# A nanobody against an archaeal acetate–CoA ligase subunit

The target, the alpha subunit of acetate–CoA ligase [ADP-forming] II or one domain of it: MNVAVIGASADRKKYGNKAVRAWIAAGHSVYPVNPKENEIEGIRCYKSISEIPVNVDVATLYLPPSAAVLALDQIAEKKVGLVYVNPGVESPELSAKGKTLKLRLINACSILAAGQDPEKL

The starting nanobody: QVQLQESGGGLVQAGGSLRLSCAASGSISGSVDMGWYRQAPGKQRELVAAISSRGYTYYANSVKGRFTISRDNAANTVYLQMNSLKPEDTAVYYCNVLVLPPLVDFRRYWGQGTQVTVSS

This is the structural model for those sequences.
Amino acid sequence: MNVAVIGASADRKKYGNKAVRAWIAAGHSVYPVNPKENEIEGIRCYKSISEIPVNVDVATLYLPPSAAVLALDQIAEKKVGLVYVNPGVESPELSAKGKTLKLRLINACSILAAGQDPEKL
Amino acid sequence: QVQLQESGGGLVQAGGSLRLSCAASGSISGSVDMGWYRQAPGKQRELVAAISSRGYTYYANSVKGRFTISRDNAANTVYLQMNSLKPEDTAVYYCNVLVLPPLVDFRRYWGQGTQVTVSS
């Protein structure tokens, strides 16, 4: 599947980096998104999900709650099938907007959902 | 349909320990993550700990090193050992099961919650 890591990080200690490595290890095509980075883990990093040139099956959010709320508009426009809302990203506003946009939001650790061990990344 | 049965909450002094249990019953197929969420009055619900069917774990930074999640796959039961409890751990703790047969199709089940109160 094509997986967008939104709020990806160049810092290998952060979950936004661990997630890039986890979804690669799970055998998926990974598209990091961070407007402040050109490359993450040797992979082209996109400024926004809209710039990804393929369909996105899964998006996983590693953003502050307010930024995540703003990102949902582009996620909906990209017609993403499933959105992981990782720990620390959740908010009542995010949940409400997701319902309005008819997005499938899962509040979960996406690294565990990918079958990977966050402690070994 | 999955049913969840929680136990083990209560009142404890700071520095104390509690062990939460949650037994899942019903027909479960696919990948199953189990975990614990908590919600304090006036605060957002937060994921505390989760454990995958392969035994891989996640912990919130606020509980890492103090809480241990484990599961008994034969009994479909998840446990949360809570040590060195602090007043800020006071919340309703909810058991959660996430069934992930394919990655884009999921079902989520919640327990009724168990109160944990940590006095100073």
């Amino acid at each position: 599947m094509n997986v967008a890591v939104i709020g990806a990080s160049a810092d290998r200690k952060k979950y936004g980096n661990k997630a890039v490595r986890a979804w690669i290890a799970a055998g998926h095509s990974v598209y990091p998104v961070n407007p402040k980075e050109n490359e993450i883990e040797g992979i082209r990093c996109y400024k926004s999900i809209s710039e990804i040139p393929v369909n996105v099956d899964v998006a996983t959010l590693y953003l502050p709650p307010s930024a995540a709320v703003l990102a949902l508009d582009q996620i909906a426009e990209k017609k993403v099938g499933l959105v992981y809302v990782n720990p620390g990203v959740e908010s009542p506003e995010l949940s409400a907007k997701g319902k309005t946009l008819k997005l499938r939001l899962i509040n979960a650790c996406s690294i565990l959902a990918a079958g990977q061990d966050p402690e070994k990344l | 349909q999955v049913q969840l049965q929680e136990s083990g909450g209560g009142l404890v002094q700071a520095g104390g320990s509690l062990r939460l249990s949650c037994a899942a019953s019903g027909s479960i197929s696919g990948s199953v993550d189990m975990g614990w969420y908590r919600q304090a009055p006036g605060k957002q619900r937060e994921l505390v700990a989760a454990i995958s069917s392969r035994g891989y774990t996640y912990y919130a930074n606020s509980v890492k090193g103090r809480f241990t999640i484990s599961r008994d796959n034969a009994a479909n039961t998840v446990y949360l050992q809570m040590n060195s409890l602090k007043p800020e751990d006071t919340a309703v703790y909810y058991c959660n099961v996430l069934v992930l047969p394919p990655l884009v199709d999921f079902r989520r089940y919640w327990g009724q919650g168990t109160q944990v109160t940590v006095s100073s």

The site runs from the target's strand residues Leu82, Arg104, Ile106 and Asn107, past helical Leu112 and Ala113, to the Gly115–Asp117 loop. The binder's CDR3 lies against the strands, its CDR2 meets the helix and loop, and its framework reaches Pro87 and Pro92. Numbering is sequential along each chain, with no antibody scheme applied.

All structures and binding changes here come from computation, and none is measured in a laboratory. Each trial mutates the binder and is compared with the incumbent, the best design so far.

## CDR2 and CDR3 across the site

Trial 1. What happens with p.Tyr56Ile and p.Tyr58Leu in CDR2?

Prediction: The variant scores far below the incumbent and cannot be placed reliably. Tyr56 originally rests against the target's Gly115–Asp117 loop, and Tyr58 against its Tyr15, Pro87, Cys109 and Leu112. Aliphatic side chains may cover these surfaces less well than broad rings, though the two effects cannot be separated.

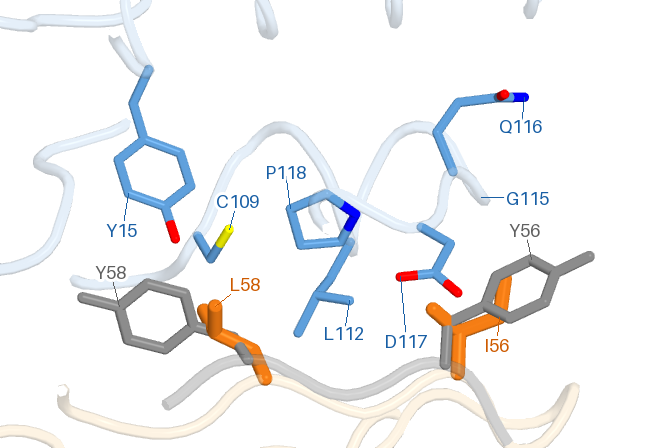
Mutations p.Tyr56Ile and p.Tyr58Leu near target Tyr15, Leu112 and Gly115–Pro118, with old side chains gray, new ones orange and target residues blue. Each close-up shows one of several predicted models, with close polar atoms joined by dashes; the text counts only contacts that most of the models share.

Trial 2. How do p.Arg54Gly in CDR2 and p.Arg108Ser in CDR3 fare?

Prediction: Predicted binding is greatly reduced, with no trustworthy pose. In the incumbent, these arginines hydrogen-bond to the target backbone at Gly115 and Asn107, respectively. Glycine has no side chain to offer and serine may be too short; either could be responsible.

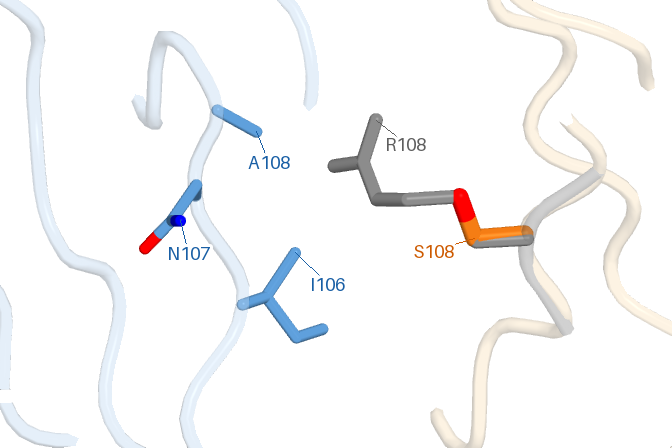
Mutation p.Arg108Ser near target Ile106, Asn107 and Ala108, with the variant laid onto the earlier pose.

Trial 3. What does p.Phe106Pro do in CDR3?

Prediction: It is expected to help, and joins the incumbent. The phenylalanine lies against the target's Leu82, Arg104 and Ile106, whereas proline keeps only Ile106. Contacts do not explain the gain; proline may restrain the loop in a useful shape.

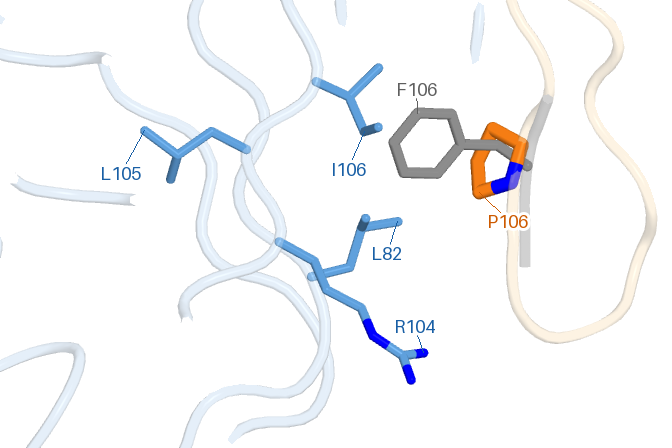
Mutation p.Phe106Pro beside target Leu82 and Arg104–Ile106.

Trial 4. What about p.Tyr56Val in CDR2?

Prediction: This mutation is predicted to impair binding severely, and no dependable pose emerges. Valine is probably too small to replace the ring against the target's Gly115–Asp117 loop.

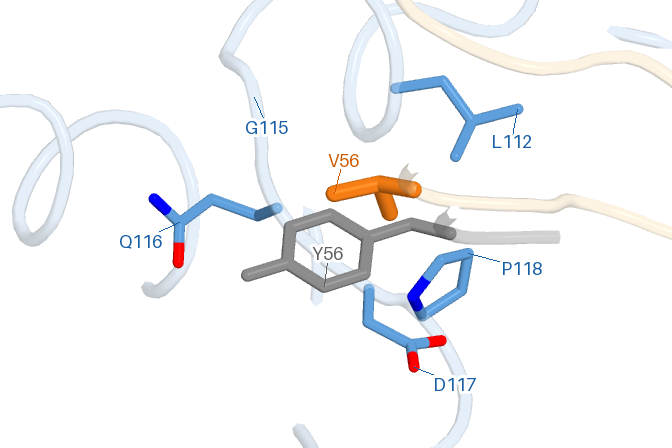
Mutation p.Tyr56Val near target Leu112 and Gly115–Pro118.

## The target's helix and strands

Trial 5. How does p.Ser52Asn in CDR2 compare?

Prediction: Predicted binding is improved, and Asn52 is carried forward. Serine only grazes the target's Leu112. Asparagine nestles against it and hydrogen-bonds to the backbone of Leu112 and Gln116, suggesting that the longer amide reaches groups serine cannot. Nearby, binder Asp33 gains a hydrogen bond to the target's Ala113 backbone, while binder Tyr56 loses touch with Gly115.

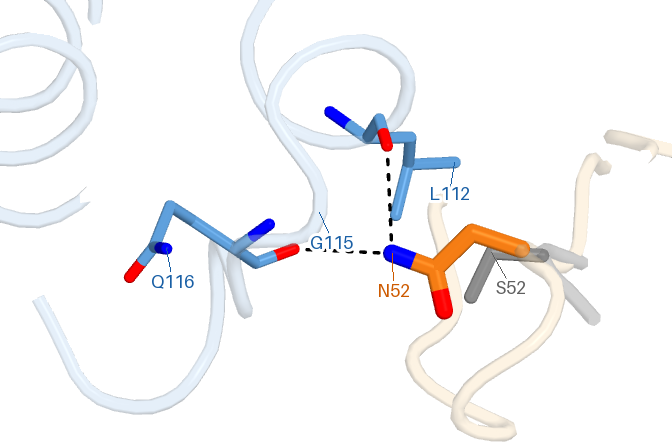
Mutation p.Ser52Asn beside target Leu112, Gly115 and Gln116.

Trial 6. What follows from p.Val104Arg and p.Arg108Asn in CDR3?

Prediction: The pair is expected to enhance affinity greatly, and both mutations enter the incumbent. Valine touches the target's Leu82, but the arginine replacing it finds no lasting partner. Asn108 preserves the hydrogen bond to the target's Asn107 backbone.

In the binder's framework, Tyr37 and Trp110 now press against Asn107, and Tyr37 hydrogen-bonds to the target's Ala108 backbone. The framework may be seating more closely, but neither mutation can be credited alone.

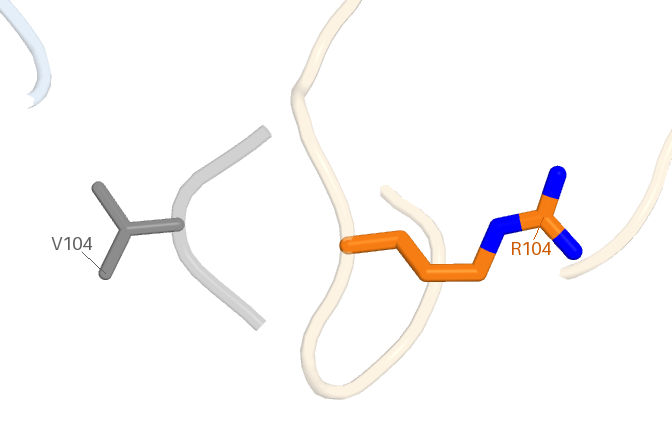
Mutation p.Val104Arg, with the old binder laid onto the new pose and no target residue close enough to draw.

Trial 7. Does p.Thr57Val in CDR2 make a difference?

Prediction: Predicted binding is essentially unchanged, so the incumbent stays. Both side chains merely brush the target's Leu112, Pro118 and Glu119. Trading a hydroxyl for a methyl probably matters little at this fringe.

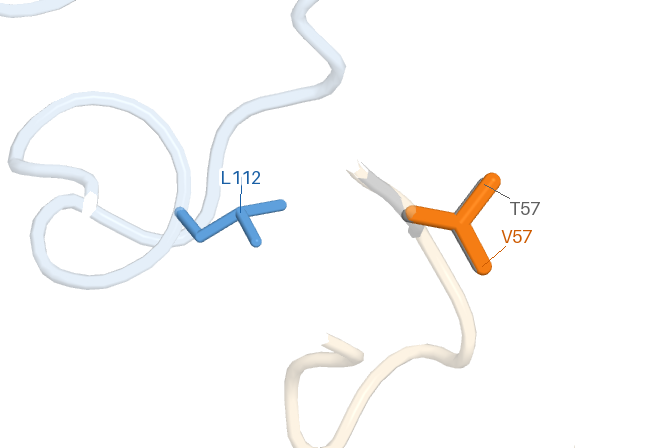
Mutation p.Thr57Val near target Leu112.

## CDR1 beside the helix

Trial 8. What comes of p.Asp33His in CDR1 with p.Asn108Gly in CDR3?

Prediction: Together they are expected to hurt. Histidine trades aspartate's hydrogen bond to the target's Ala113 backbone for one to the Cys109 backbone, and touches Ala108, Cys109 and Leu112. Glycine gives up the bond to the target's Asn107, and binder Leu100 leaves Ala113. The new contacts apparently fail to offset these losses, though either mutation could be the cause.

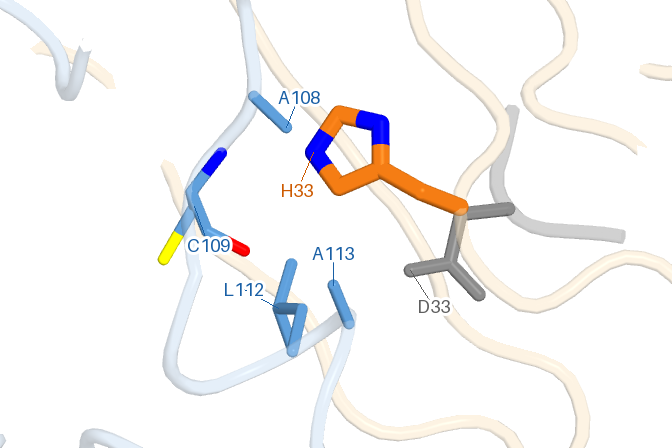
Mutation p.Asp33His among target Ala108, Cys109, Leu112 and Ala113.

Trial 9. And p.Asp33Gln by itself?

Prediction: It scores below the incumbent. Glutamine also switches its hydrogen bond from the target's Ala113 backbone to that of Cys109, and leans on Leu112. Binder Asn52 loses its bond to Gln116, so a larger, neutral residue here may disturb the polar network around the helix.

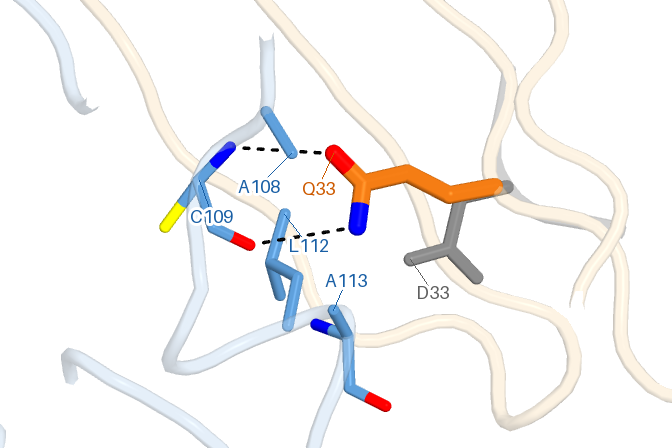
Mutation p.Asp33Gln among target Ala108, Cys109, Leu112 and Ala113.

## CDR2 at the helix end

Trial 10. How do p.Asn52Thr in CDR2 and p.Asp105Ser in CDR3 perform?

Prediction: Predicted binding is sharply reduced, and the pose is uncertain. The variant removes both the amide that bonds to the target's Leu112 and Gln116 and the carboxylate that forms a salt bridge with its Arg104. Short hydroxyl side chains may replace these poorly, but this trial cannot apportion the loss.

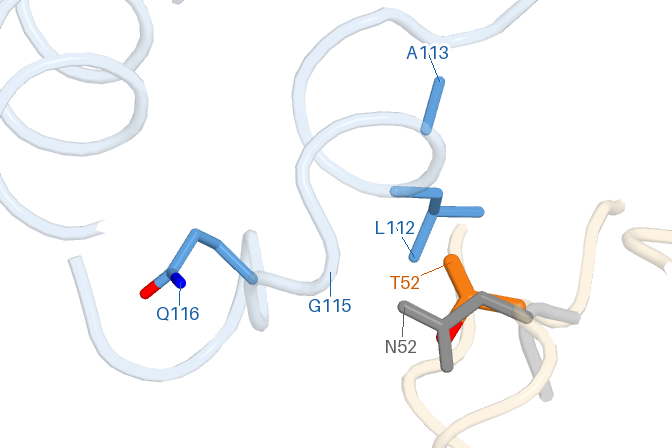
Mutation p.Asn52Thr near target Leu112, Ala113, Gly115 and Gln116, with the variant laid onto the earlier pose.

Trial 11. What is the effect of p.Asn52Val alone?

Prediction: It is expected to reduce affinity greatly, leaving no credible pose. Valine's side chain cannot hydrogen-bond to the target backbone at Leu112 or Gln116, and its branching may crowd the spot.

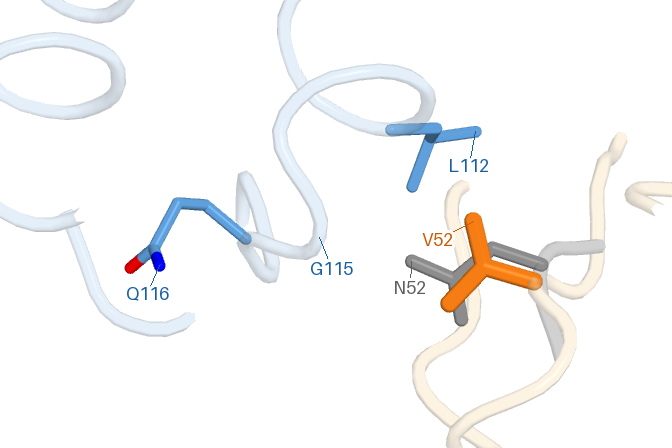
Mutation p.Asn52Val near target Leu112, Gly115 and Gln116.

Trial 12. How does p.Tyr56Val behave in the present incumbent?

Prediction: It again scores far below the incumbent. Tyrosine covers the target's Gln116 and Asp117, while valine touches Leu112 and Asp117. Binder Asp33 loses its bond to Ala113, and binder Asn52 loses both its packing against Leu112 and its bond to Gln116. The ring therefore seems to support neighbouring contacts as well as its own.

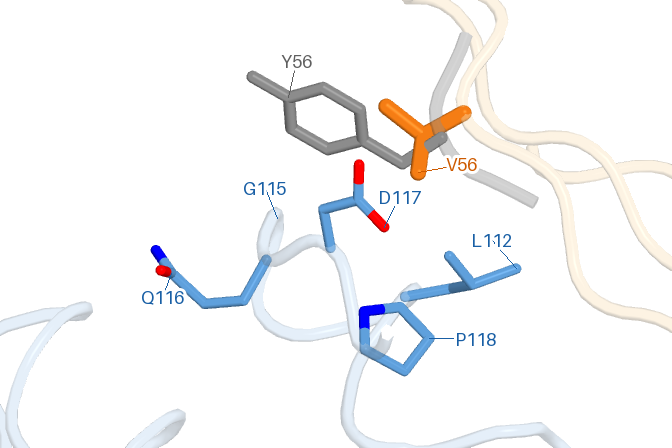
Mutation p.Tyr56Val beside target Leu112 and Gly115–Pro118.

## Around the target's Arg104

Trial 13. What does p.Asp105Asn do in CDR3?

Prediction: The variant scores about level with the incumbent, which keeps Asp105. The salt bridge to the target's Arg104 gives way to simple packing against that residue, suggesting that the charge is dispensable.

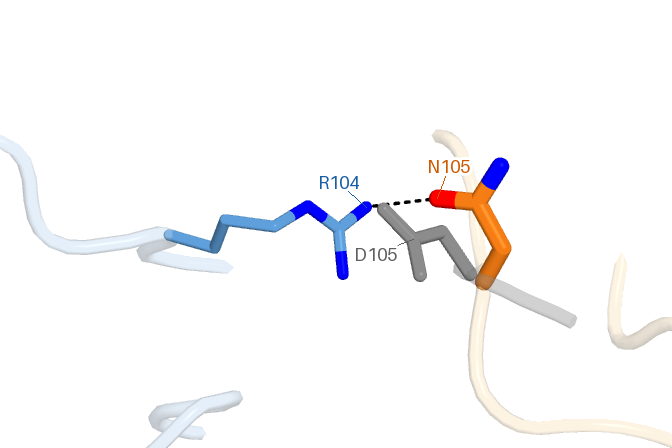
Mutation p.Asp105Asn beside target Arg104.

Trial 14. What about p.Asn52Tyr in CDR2 with p.Asp105Ser in CDR3?

Prediction: The combination is predicted to impair binding heavily, with no reliable placement. Tyrosine may be too bulky where asparagine meets the target's Leu112 and Gln116. Serine cannot keep the salt bridge to the target's Arg104, but trial 13 tolerates that loss. Suspicion thus falls on position 52, although Ser105 is untested alone.

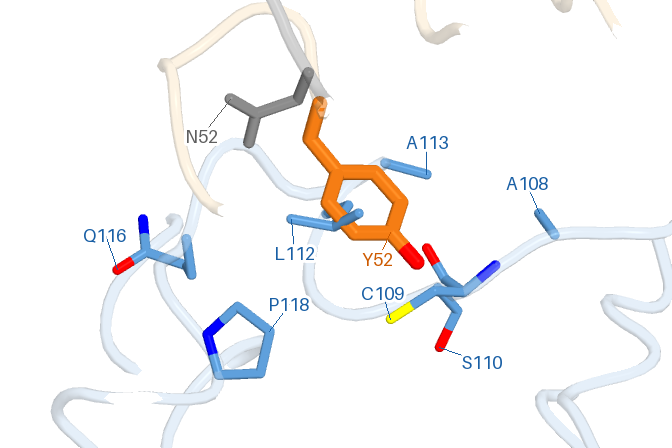
Mutation p.Asn52Tyr near target Cys109, Leu112, Ala113 and Gln116, with the variant laid onto the earlier pose.

Trial 15. How does p.Pro106Val in CDR3 fare?

Prediction: Predicted binding is about the same, and the incumbent stands. Proline by now rests on the target's Leu82. Valine keeps that contact, adds Ile106 and makes a backbone hydrogen bond to the target's Arg104, while binder Asn108 picks up Ile106. However, binder Asp105 loses its salt bridge, and binder Asn108 and Trp110 lose their contacts with Asn107. Gains and losses appear to cancel.

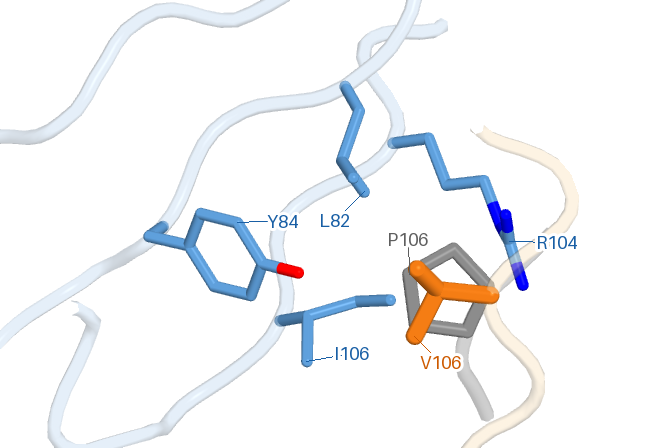
Mutation p.Pro106Val near target Leu82, Tyr84, Arg104 and Ile106.

## The interface as a whole

The best design comes from trial 6 and carries p.Ser52Asn, p.Val104Arg, p.Phe106Pro and p.Arg108Asn. Its predicted binding is far better than the starting nanobody's, and its interface is modelled with confidence.

Its sequence: QVQLQESGGGLVQAGGSLRLSCAASGSISGSVDMGWYRQAPGKQRELVAAINSRGYTYYANSVKGRFTISRDNAANTVYLQMNSLKPEDTAVYYCNVLVLPPLRDPRNYWGQGTQVTVSS

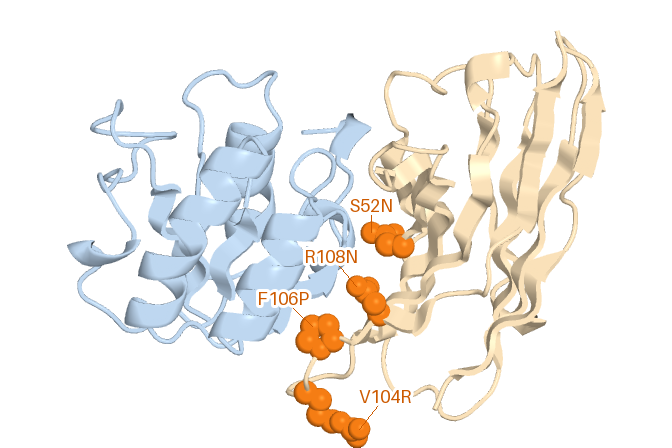
The whole final complex, with the target pale blue, the binder pale orange and side chains that differ from the start as orange spheres.

What does this target want from a binder?

Around the target's Leu112–Asp117, the predictions favor compact polar side chains that bond to the backbone, namely binder Asp33 and Asn52, supported by the ring of Tyr56. Binder Arg54 and Tyr58 also contact the target and seem worth keeping, though each is changed only within a pair.

Along the target's strands, they favor proline or valine at binder position 106, and the pairing of binder Arg104 with Asn108. That pairing accompanies framework Tyr37 and Trp110 settling against the target's Asn107. Binder position 105 accepts aspartate or asparagine, and position 57 threonine or valine.

The predictions argue against valine at binder positions 52 and 56 and glutamine at 33. Less certainly, they discourage threonine or tyrosine at 52, histidine at 33, and glycine or serine at 108.